# Shaping a minibinder's interface with a Haemonchus CUE domain-containing protein

The target was a CUE domain-containing protein from Haemonchus.

Target sequence: MPSKQQRSKKASLSSSQPPSSSTSKGDSQIANLGVENFQNMSAMELLKSIIELNHDPAIENMLIALSEKIPMEFSDLLESDKRGRSIVISGLDEGQGGLRPSARQRDLEDKVFMVLDVLDVECRPVEMYRMGKPNPKRPRLVKVVLPSRSHWRRVLANARLLREAGLPNVFIRRSMTEDERKREYELRQEARERNKGSSTREWVVYQGQLKRASELPHRRSGNH

Starting minibinder sequence: MSKYGSETEDGYYNYTEEELEAFAQDFAESLSEESPEAYFMNSLGGNADQFETFYKYYQKYKR

Structure prediction before any mutation:
């Protein structure tokens, strides 16, 4: 039985379980509450009360797992929302050496706005910063958090315009998790399979989706 | 180590050598018009320090 599992994790959530001699009083008080009273309890207070009323060990293990998963999933949702509005820009030259921190940030912001102008995206990014330590070989990557997913989607859709605008060494990608990178790889394998036997690239991966090249924003029915 | 790269502090992804070979083979066998540099740096977000290893595998499978 390879239960690395939380083997004993339930104890950490309910390990201070009181002696069994005190159960009836807590149960009686909770059992008298109506639906409105439960809605006034926090999710964690309610869950803790359910665990204390429960006598089935299998259900107790599920409730303990749920109590751990809810905060994790909420945190994951917040991070996913921010990541879903984030891009990474490569090829934006560093500012002059010796600039004070505010001047370095202003230089970066000016360059990011220049990119947004090329992409025809009007917004003020929520965050803009260089990632990591300075590197003499190339400019650092820039993380940009956009105000909305609509801005984010438009930036990615228009990123191809950088080459035509005289910025061929500036590139934009979305920020991806490990699972998203795995999905991207799998989609690229699928596109490769669909393109087998074709001298043209009919299928591409675009913004995390498998699409026909003819469906891309600037390509319509062979125009342009 | 994660299977599809781990993010570095500077925003690049470090890949295992197995991953680099697999991506290089898939890219070399694709009909893509991207350069290997553009694919590795922009599509994969790969760390420049690993490009030589990726490119060696790409050349192996491109033949």
């Amino acid at each position: 039985m390879p239960s690395k599992q939380q083997r004993s994790k339930k104890a950490s959530l309910s390990s201070s379980q009181p002696p069994s001699s005190s159960t009836s009083k807590g149960d009686s008080q909770i059992a008298n509450l109506g639906v409105e009273n439960f809605q006034n309890m926090s999710a964690m207070e309610l869950l803790k009360s359910i665990i204390e009323l429960n006598h089935d060990p299998a259900i107790e293990n599920m409730l303990i797992a749920l109590s751990e998963k809810i905060p994790m999933e909420f945190s994951d949702l917040l991070e996913s929302d921010k990541r879903g509005r984030s891009i990474v820009i490569s090829g934006l030259d560093e500012g002059q050496g010796g600039l004070r921190p505010s001047a370095r940030q202003r230089d970066l912001e000016d360059k990011v706005f220049m990119v947004l102008d090329v992409l025809d995206v009007e917004c003020r990014p929520v965050e803009m910063y260089r990632m990591g330590k300075p590197n003499p070989k190339r400019p650092r990557l820039v993380k940009v958090v956009l105000p909305s997913r609509s801005h984010w989607r438009r930036v990615l859709a228009n990123a191809r315009l950088l080459r035509e605008a005289g910025l061929p060494n500036v590139f934009i990608r979305r920020s991806m998790t490990e699972d998203e990178r795995k999905r991207e790889y799998e989609l690229r394998q699928e596109a490769r399979e669909r393109n087998k036997g074709s001298s043209t690239r009919e299928w591409v991966v675009y913004q995390g989706q498998l699409k026909r090249a003819s469906e891309l924003p600037h390509r319509r029915s062979g125009n342009h | 180590m994660s299977k599809y790269g781990s993010e570095t502090e500077d925003g690049y992804y470090n890949y295992t050598e197995e991953e680099l070979e697999a991506f290089a083979q898939d890219f070399a066998e694709s009909l893509s018009e991207e350069s290997p540099e553009a694919y590795f740096m922009n599509s994969l977000g790969g760390n420049a320090d690993q490009f030589e290893t990726f490119y060696k595998y790409y050349q192996k499978y491109k033949r």

Every structure here was computed, and every verdict on binding is a prediction drawn from a modeled interface rather than a measurement.

## The binder's second strand, the loop before it and the first helix

Asp10Arg was predicted to be unfavorable for binding. The change reversed the charge in a binder loop, replacing a short acidic side chain with a long basic one. Neither the starting design nor the mutant settled into a reliable position on the target, so no particular contact could be blamed. The starting sequence remained the working design, the one on which each new change was made.

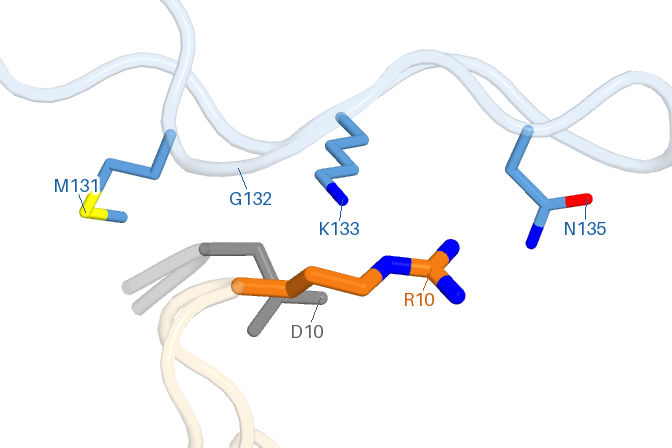
Asp10Arg is shown with the old side chain in gray, the new one in orange, and target Met131, Gly132, Lys133 and Asn135 in blue. In every panel, a dashed line is a polar contact in that particular model; only those that persist from model to model count as bonds in the text.

Relative to the working design, Ser30Trp seemed to disfavor complex formation in the model. It put the largest aromatic side chain in place of a small polar one in the binder's first helix. Tryptophan generally pays off when it has a surface to lie against, but the binder's placement was uncertain before and after, leaving the decline unexplained. Ser30 was kept.

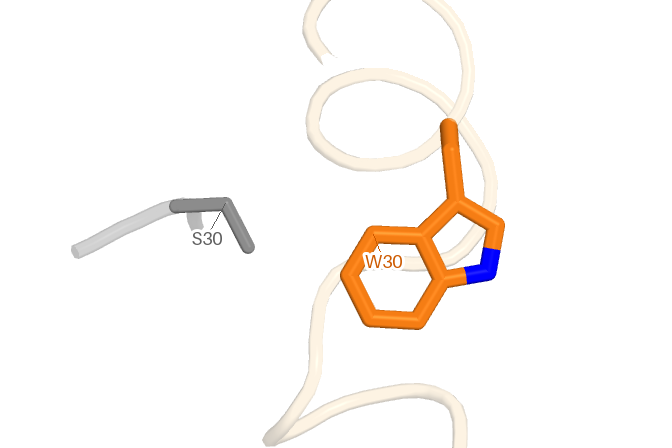
Ser30Trp is shown with the old binder laid onto the new pose and no target residue near enough to draw.

Swapping in Tyr12Asp left the design a weaker predicted binder. This position in the binder's second strand lost an aromatic ring and gained a negative charge. Either could have mattered, and with no dependable model of either complex, the two effects could not be separated. The change was dropped.

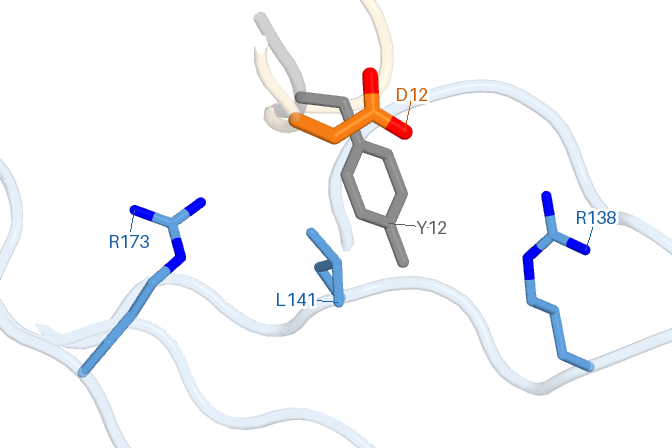
Tyr12Asp is shown with target Arg138, Leu141 and Arg173.

Phe23Val was likely a wash for predicted binding. The phenylalanine, in the binder's first helix, had no contacts that could be assigned with confidence, and the smaller valine made no consistent contact with the target. That the ring could go at no evident cost suggested it had been contributing little. The working design kept Phe23.

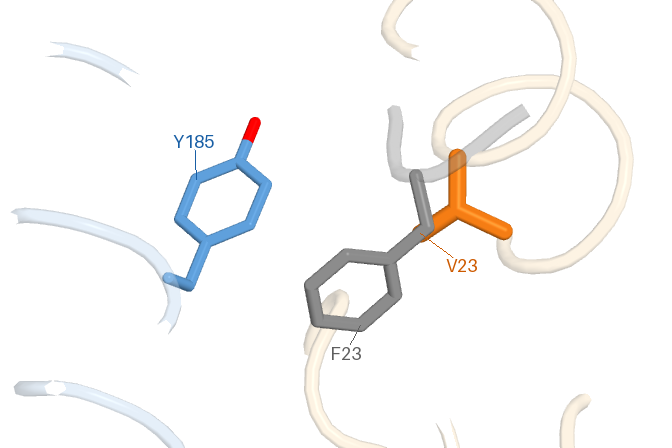
Phe23Val is shown with target Tyr185.

The binder bearing Tyr12Val underperformed the working design in the predictions. Valine is uncharged and usually sits well in a strand, so an unwanted charge could not explain this result. Taken with the aspartate mutant, it suggested that something in tyrosine itself was useful, although the binding geometry was still unresolved. Tyr12 stayed.

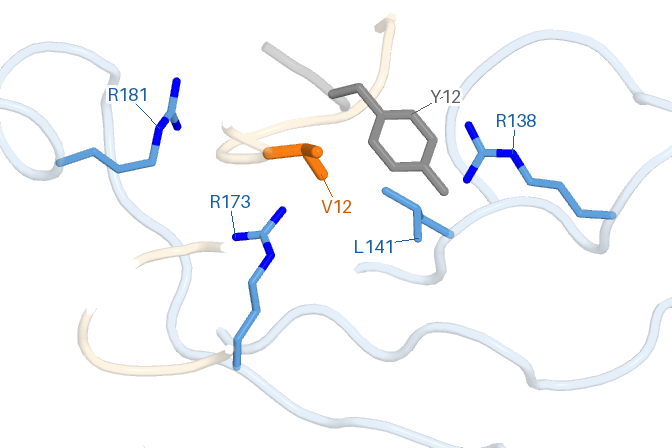
Tyr12Val is shown with target Arg138, Leu141, Arg173 and Arg181.

With Asp10Leu introduced, the binder's predicted affinity held steady. Neither version had a well-defined placement on the target. Because this binder loop tolerated losing its acid, the earlier decline with arginine may have come from the added positive charge or the longer side chain. Leucine offered no advantage and was not adopted.

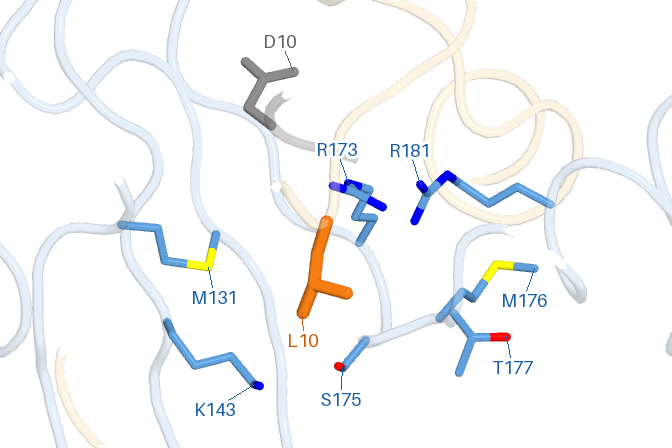
Asp10Leu is shown with target Met131, Lys143, Arg173, Ser175, Met176, Thr177 and Arg181, with the old binder laid onto the new pose.

Ser30Gln was neutral for computed binding. Where the serine's surroundings had been uncertain, the longer glutamine reached from the first helix to just graze target Arg219. So light a touch apparently added little, although the position accepted glutamine better than it had tryptophan. Serine was retained.

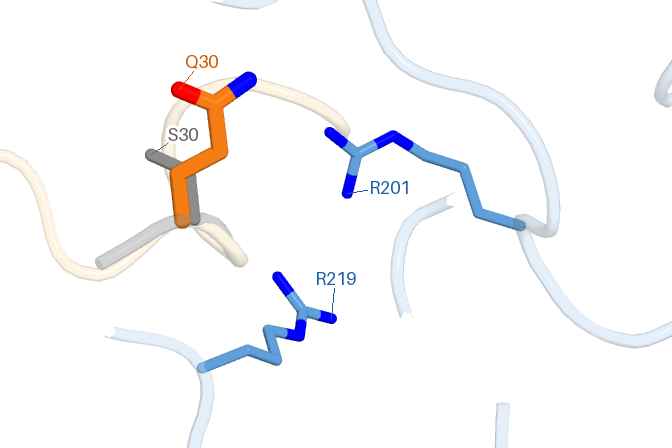
Ser30Gln is shown with target Arg201 and Arg219, with the old binder superimposed on the new pose.

Compared with the working design, Tyr12Glu appeared to disfavor formation of the modeled complex. Glutamate reaches farther than aspartate, yet it too failed to stand in for tyrosine on the binder's strand. There were again no trustworthy contacts to compare. Aspartate, valine and glutamate all lack tyrosine's ring and hydroxyl, which made that shared loss the simplest explanation. The mutant was set aside.

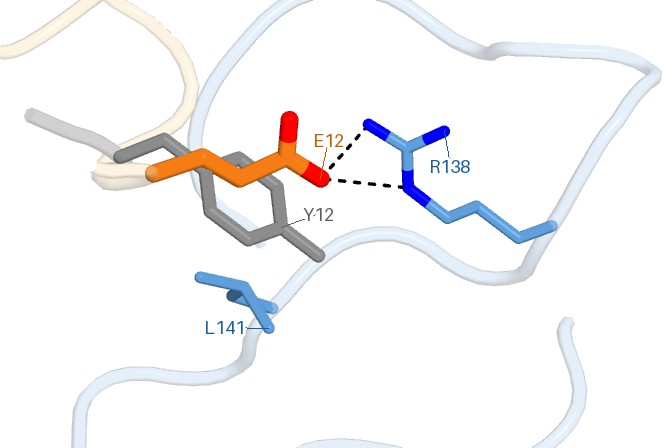
Tyr12Glu is shown with target Arg138 and Leu141.

Swapping in Asp26Trp was expected to make the design a weaker binder. A small acid in the binder's first helix gave way to a bulky, uncharged ring system. Losing a charge that could pair with a basic target residue was one possible cause, but neither complex was modeled firmly enough to show it. Asp26 stayed in place.

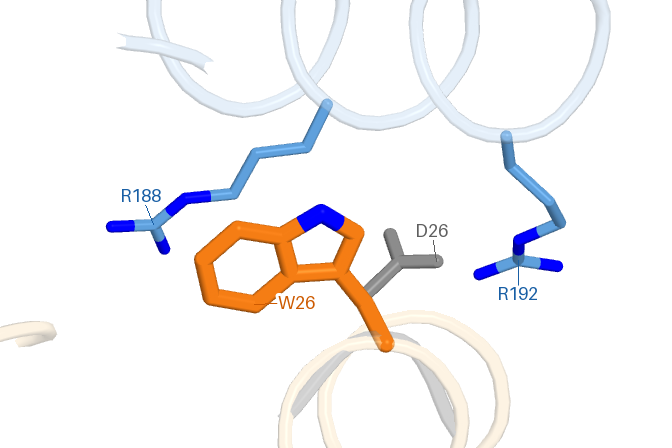
Asp26Trp is shown with target Arg188 and Arg192, with the old binder laid onto the new pose.

## Around target Tyr185 and Leu141

Phe23Tyr was likely a large improvement in predicted binding. With phenylalanine at this first-helix position, the binder had lacked a reliable placement. The tyrosine rested against Tyr185 and Arg188 on a target helix and formed a hydrogen bond to the backbone of target Tyr185.

The two side chains differ by a single hydroxyl. Either ring can pack against another aromatic ring or along an arginine, but a hydrogen bond demands a particular distance and direction, and so may have helped fix the binder in one orientation. That reading also fit valine, which has no hydroxyl and had done no better than phenylalanine. This mutant became the working design.

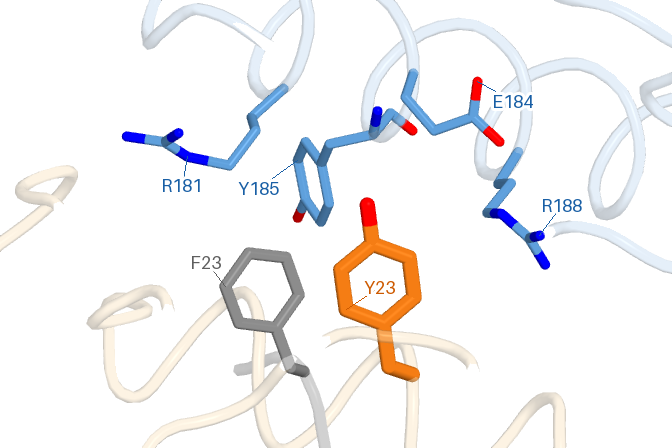
Phe23Tyr is shown with target Arg181, Glu184, Tyr185 and Arg188.

The binder bearing Tyr12Phe was predicted to underperform the new working design by a wide margin. Binder Tyr12 had lain against target Leu141. Phenylalanine kept that contact and also packed against target Arg138, while elsewhere binder Asn42 lost its hydrogen bond to target Ser90.

The local packing did not account for so large a drop. Since only the hydroxyl had been removed, a ring alone was evidently insufficient, and the polar tip may have helped seat the strand beside the target loop. Every other replacement tried here had lacked that group too. Tyr12 was kept.

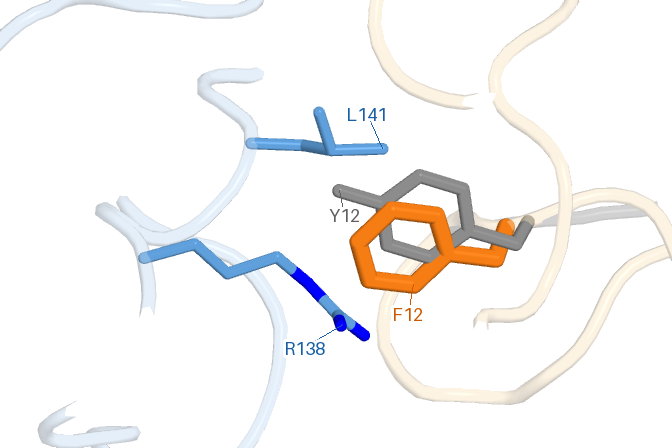
Tyr12Phe is shown with target Arg138 and Leu141.

## Acidic side chains facing target Arg192 and Gly132

With Glu29Phe introduced, the computed affinity stayed about the same. Glu29, in the binder's first helix, had formed a salt bridge with target Arg192, whereas phenylalanine found no lasting partner. A backbone hydrogen bond from binder Asp26 to target Arg201 also disappeared. Salt bridges exposed to water often give little net benefit, which may be why this one was dispensable. The change was not carried forward.

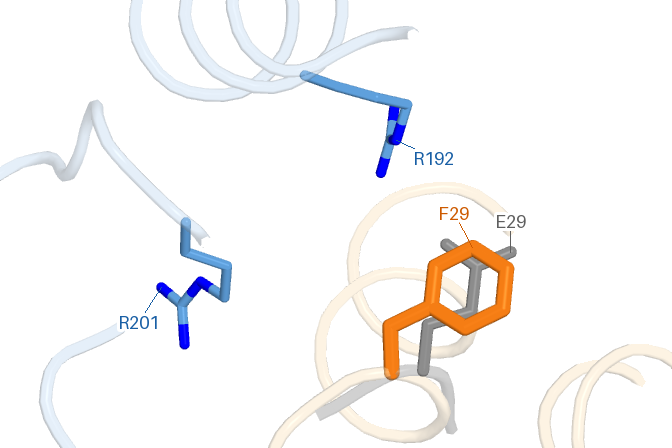
Glu29Phe is shown with target Arg192 and Arg201.

Glu29Gln was predicted to be neutral for binding. Glutamine preserves glutamate's approximate shape without its charge, making it a cleaner test of the salt bridge. It made no persistent target contact, and both the bridge to target Arg192 and the bond between binder Asp26 and target Arg201 were lost again. Two very different replacements thus suggested that neither interaction was essential. Glu29 remained.

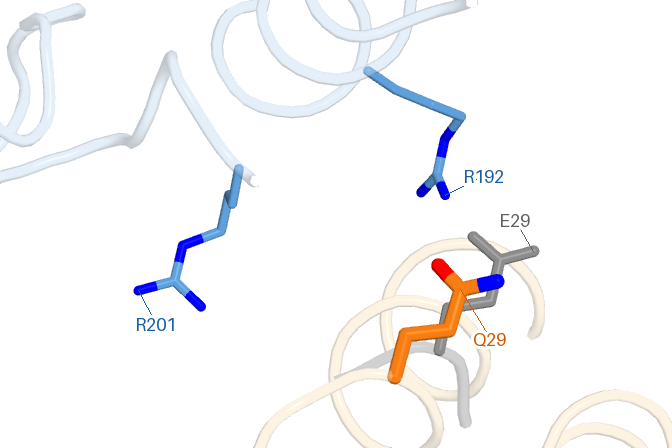
Glu29Gln is shown with target Arg192 and Arg201.

Relative to the working design, Glu9Asp seemed to leave modeled complex formation unaffected. The change shortened an acidic side chain in a binder loop, and both versions only brushed target Met131 and Gly132. Elsewhere, binder Tyr15 gained packing against target Arg181, while binder Asp26 lost its backbone hydrogen bond to target Arg201. These differences may have canceled out or simply been minor. Glu9 was retained.

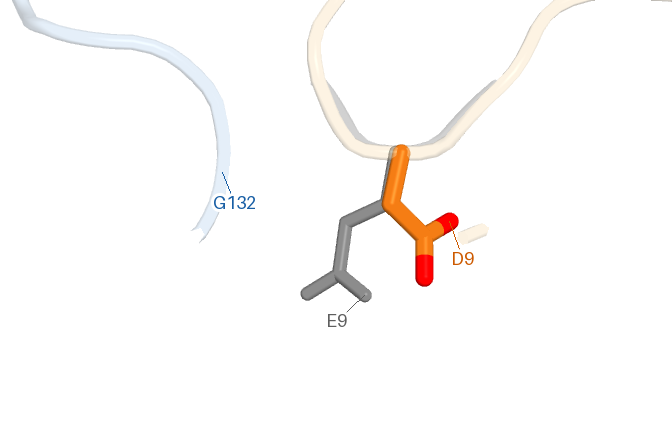
Glu9Asp is shown with target Gly132.

## The binder's helices opposite target Tyr185 and Phe171

Swapping in Ala22Phe left the design a stronger predicted binder. Alanine, next to Tyr23 in the binder's first helix, had touched only target Tyr185. Phenylalanine kept that contact and extended across target Arg188, Gln189 and Arg192, and the residue also made a backbone hydrogen bond to Arg192.

These target residues lie along one face of a helix. Although arginine and glutamine have polar ends, their carbon stems and flat end groups offer surfaces on which a ring can rest. The gain probably came from covering a patch that alanine's methyl group could not reach. Ala22Phe joined Phe23Tyr in the working design.

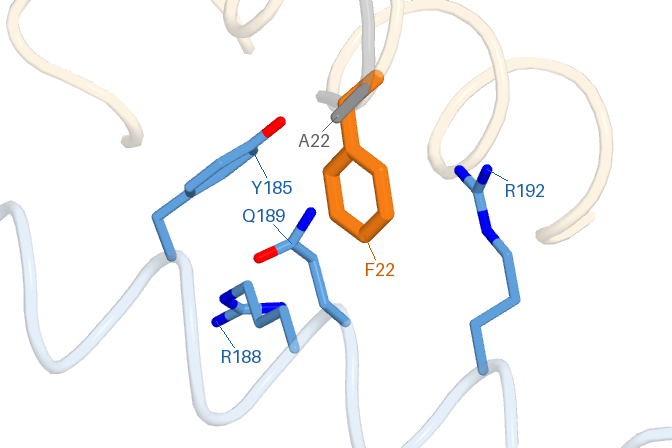
Ala22Phe is shown with target Tyr185, Arg188, Gln189 and Arg192.

Glu37Lys was likely an improvement in computed binding. Glutamate in the binder's second helix had made no regular contact with the target, while lysine lay against Phe171 on a target strand. Lysine can suit an aromatic neighbor through both its long carbon chain and the attraction of its positive charge to the ring face.

The binder also shifted on the target. Binder Tyr4 gained packing and a hydrogen bond with target Glu186, and binder Glu7 gained a backbone hydrogen bond to target Glu178 while losing its salt bridge to target Arg83. Binder Tyr13 gave up its packing and hydrogen bond with target Arg173. The benefit may therefore have come from this wider rearrangement as well as from the lysine's own contact. The change was kept.

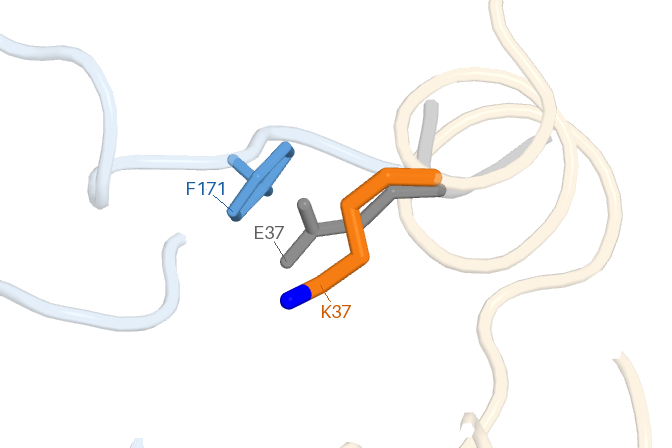
Glu37Lys is shown with target Phe171, with the old binder superimposed on the new pose.

## The interface as a whole

The best design overall combined Ala22Phe, Phe23Tyr and Glu37Lys. It was predicted to bind far better than the starting design, and its interface was modeled with confidence.

Final sequence: MSKYGSETEDGYYNYTEEELEFYAQDFAESLSEESPKAYFMNSLGGNADQFETFYKYYQKYKR

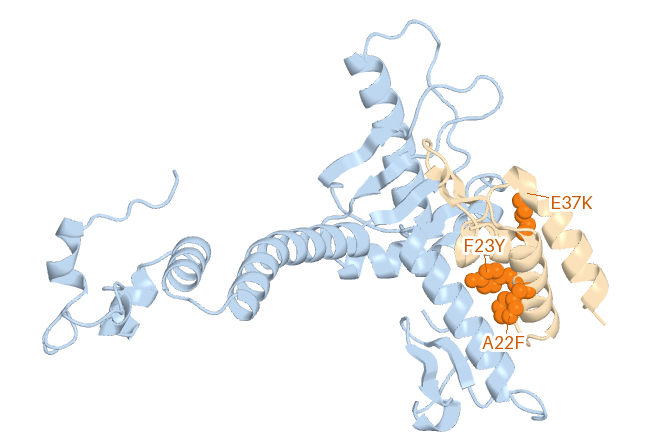
The whole final complex is shown with the target in pale blue, the binder in pale orange, and the side chains that differ from the start as orange spheres.

Against this target, the predictions favored neighboring aromatic side chains on the helix face running from target Tyr185 to Arg192. Binder position 23 did best with tyrosine, which supplied both packing and a hydrogen bond, and position 22 with the broad ring of phenylalanine. Beside them, binder Gln25 formed a hydrogen bond and Asp26 a salt bridge with target Arg192, the latter a plausible reason to keep an acid at position 26.

At the target loop from Arg138 to Leu141, the predictions favored tyrosine at binder position 12 over every replacement tried. In the final model it packed against target Arg138 and Leu141 and formed hydrogen bonds to Arg138 and the backbone of Pro139, suggesting a role for both ring and hydroxyl. Binder Asn47 and Asp49 also engaged target Arg138, though neither was varied. At target Phe171, lysine was preferred to glutamate at binder position 37, alongside packing from the untested Met41 and Asn42.

The models argued against replacing binder Tyr12, even with phenylalanine, and, on the starting design, against arginine at position 10 or tryptophan at 26 or 30. The changes tried at binder positions 9 and 29 made little difference. What the predictions favored most was a binder with tyrosines at 12 and 23, phenylalanine at 22 and lysine at 37.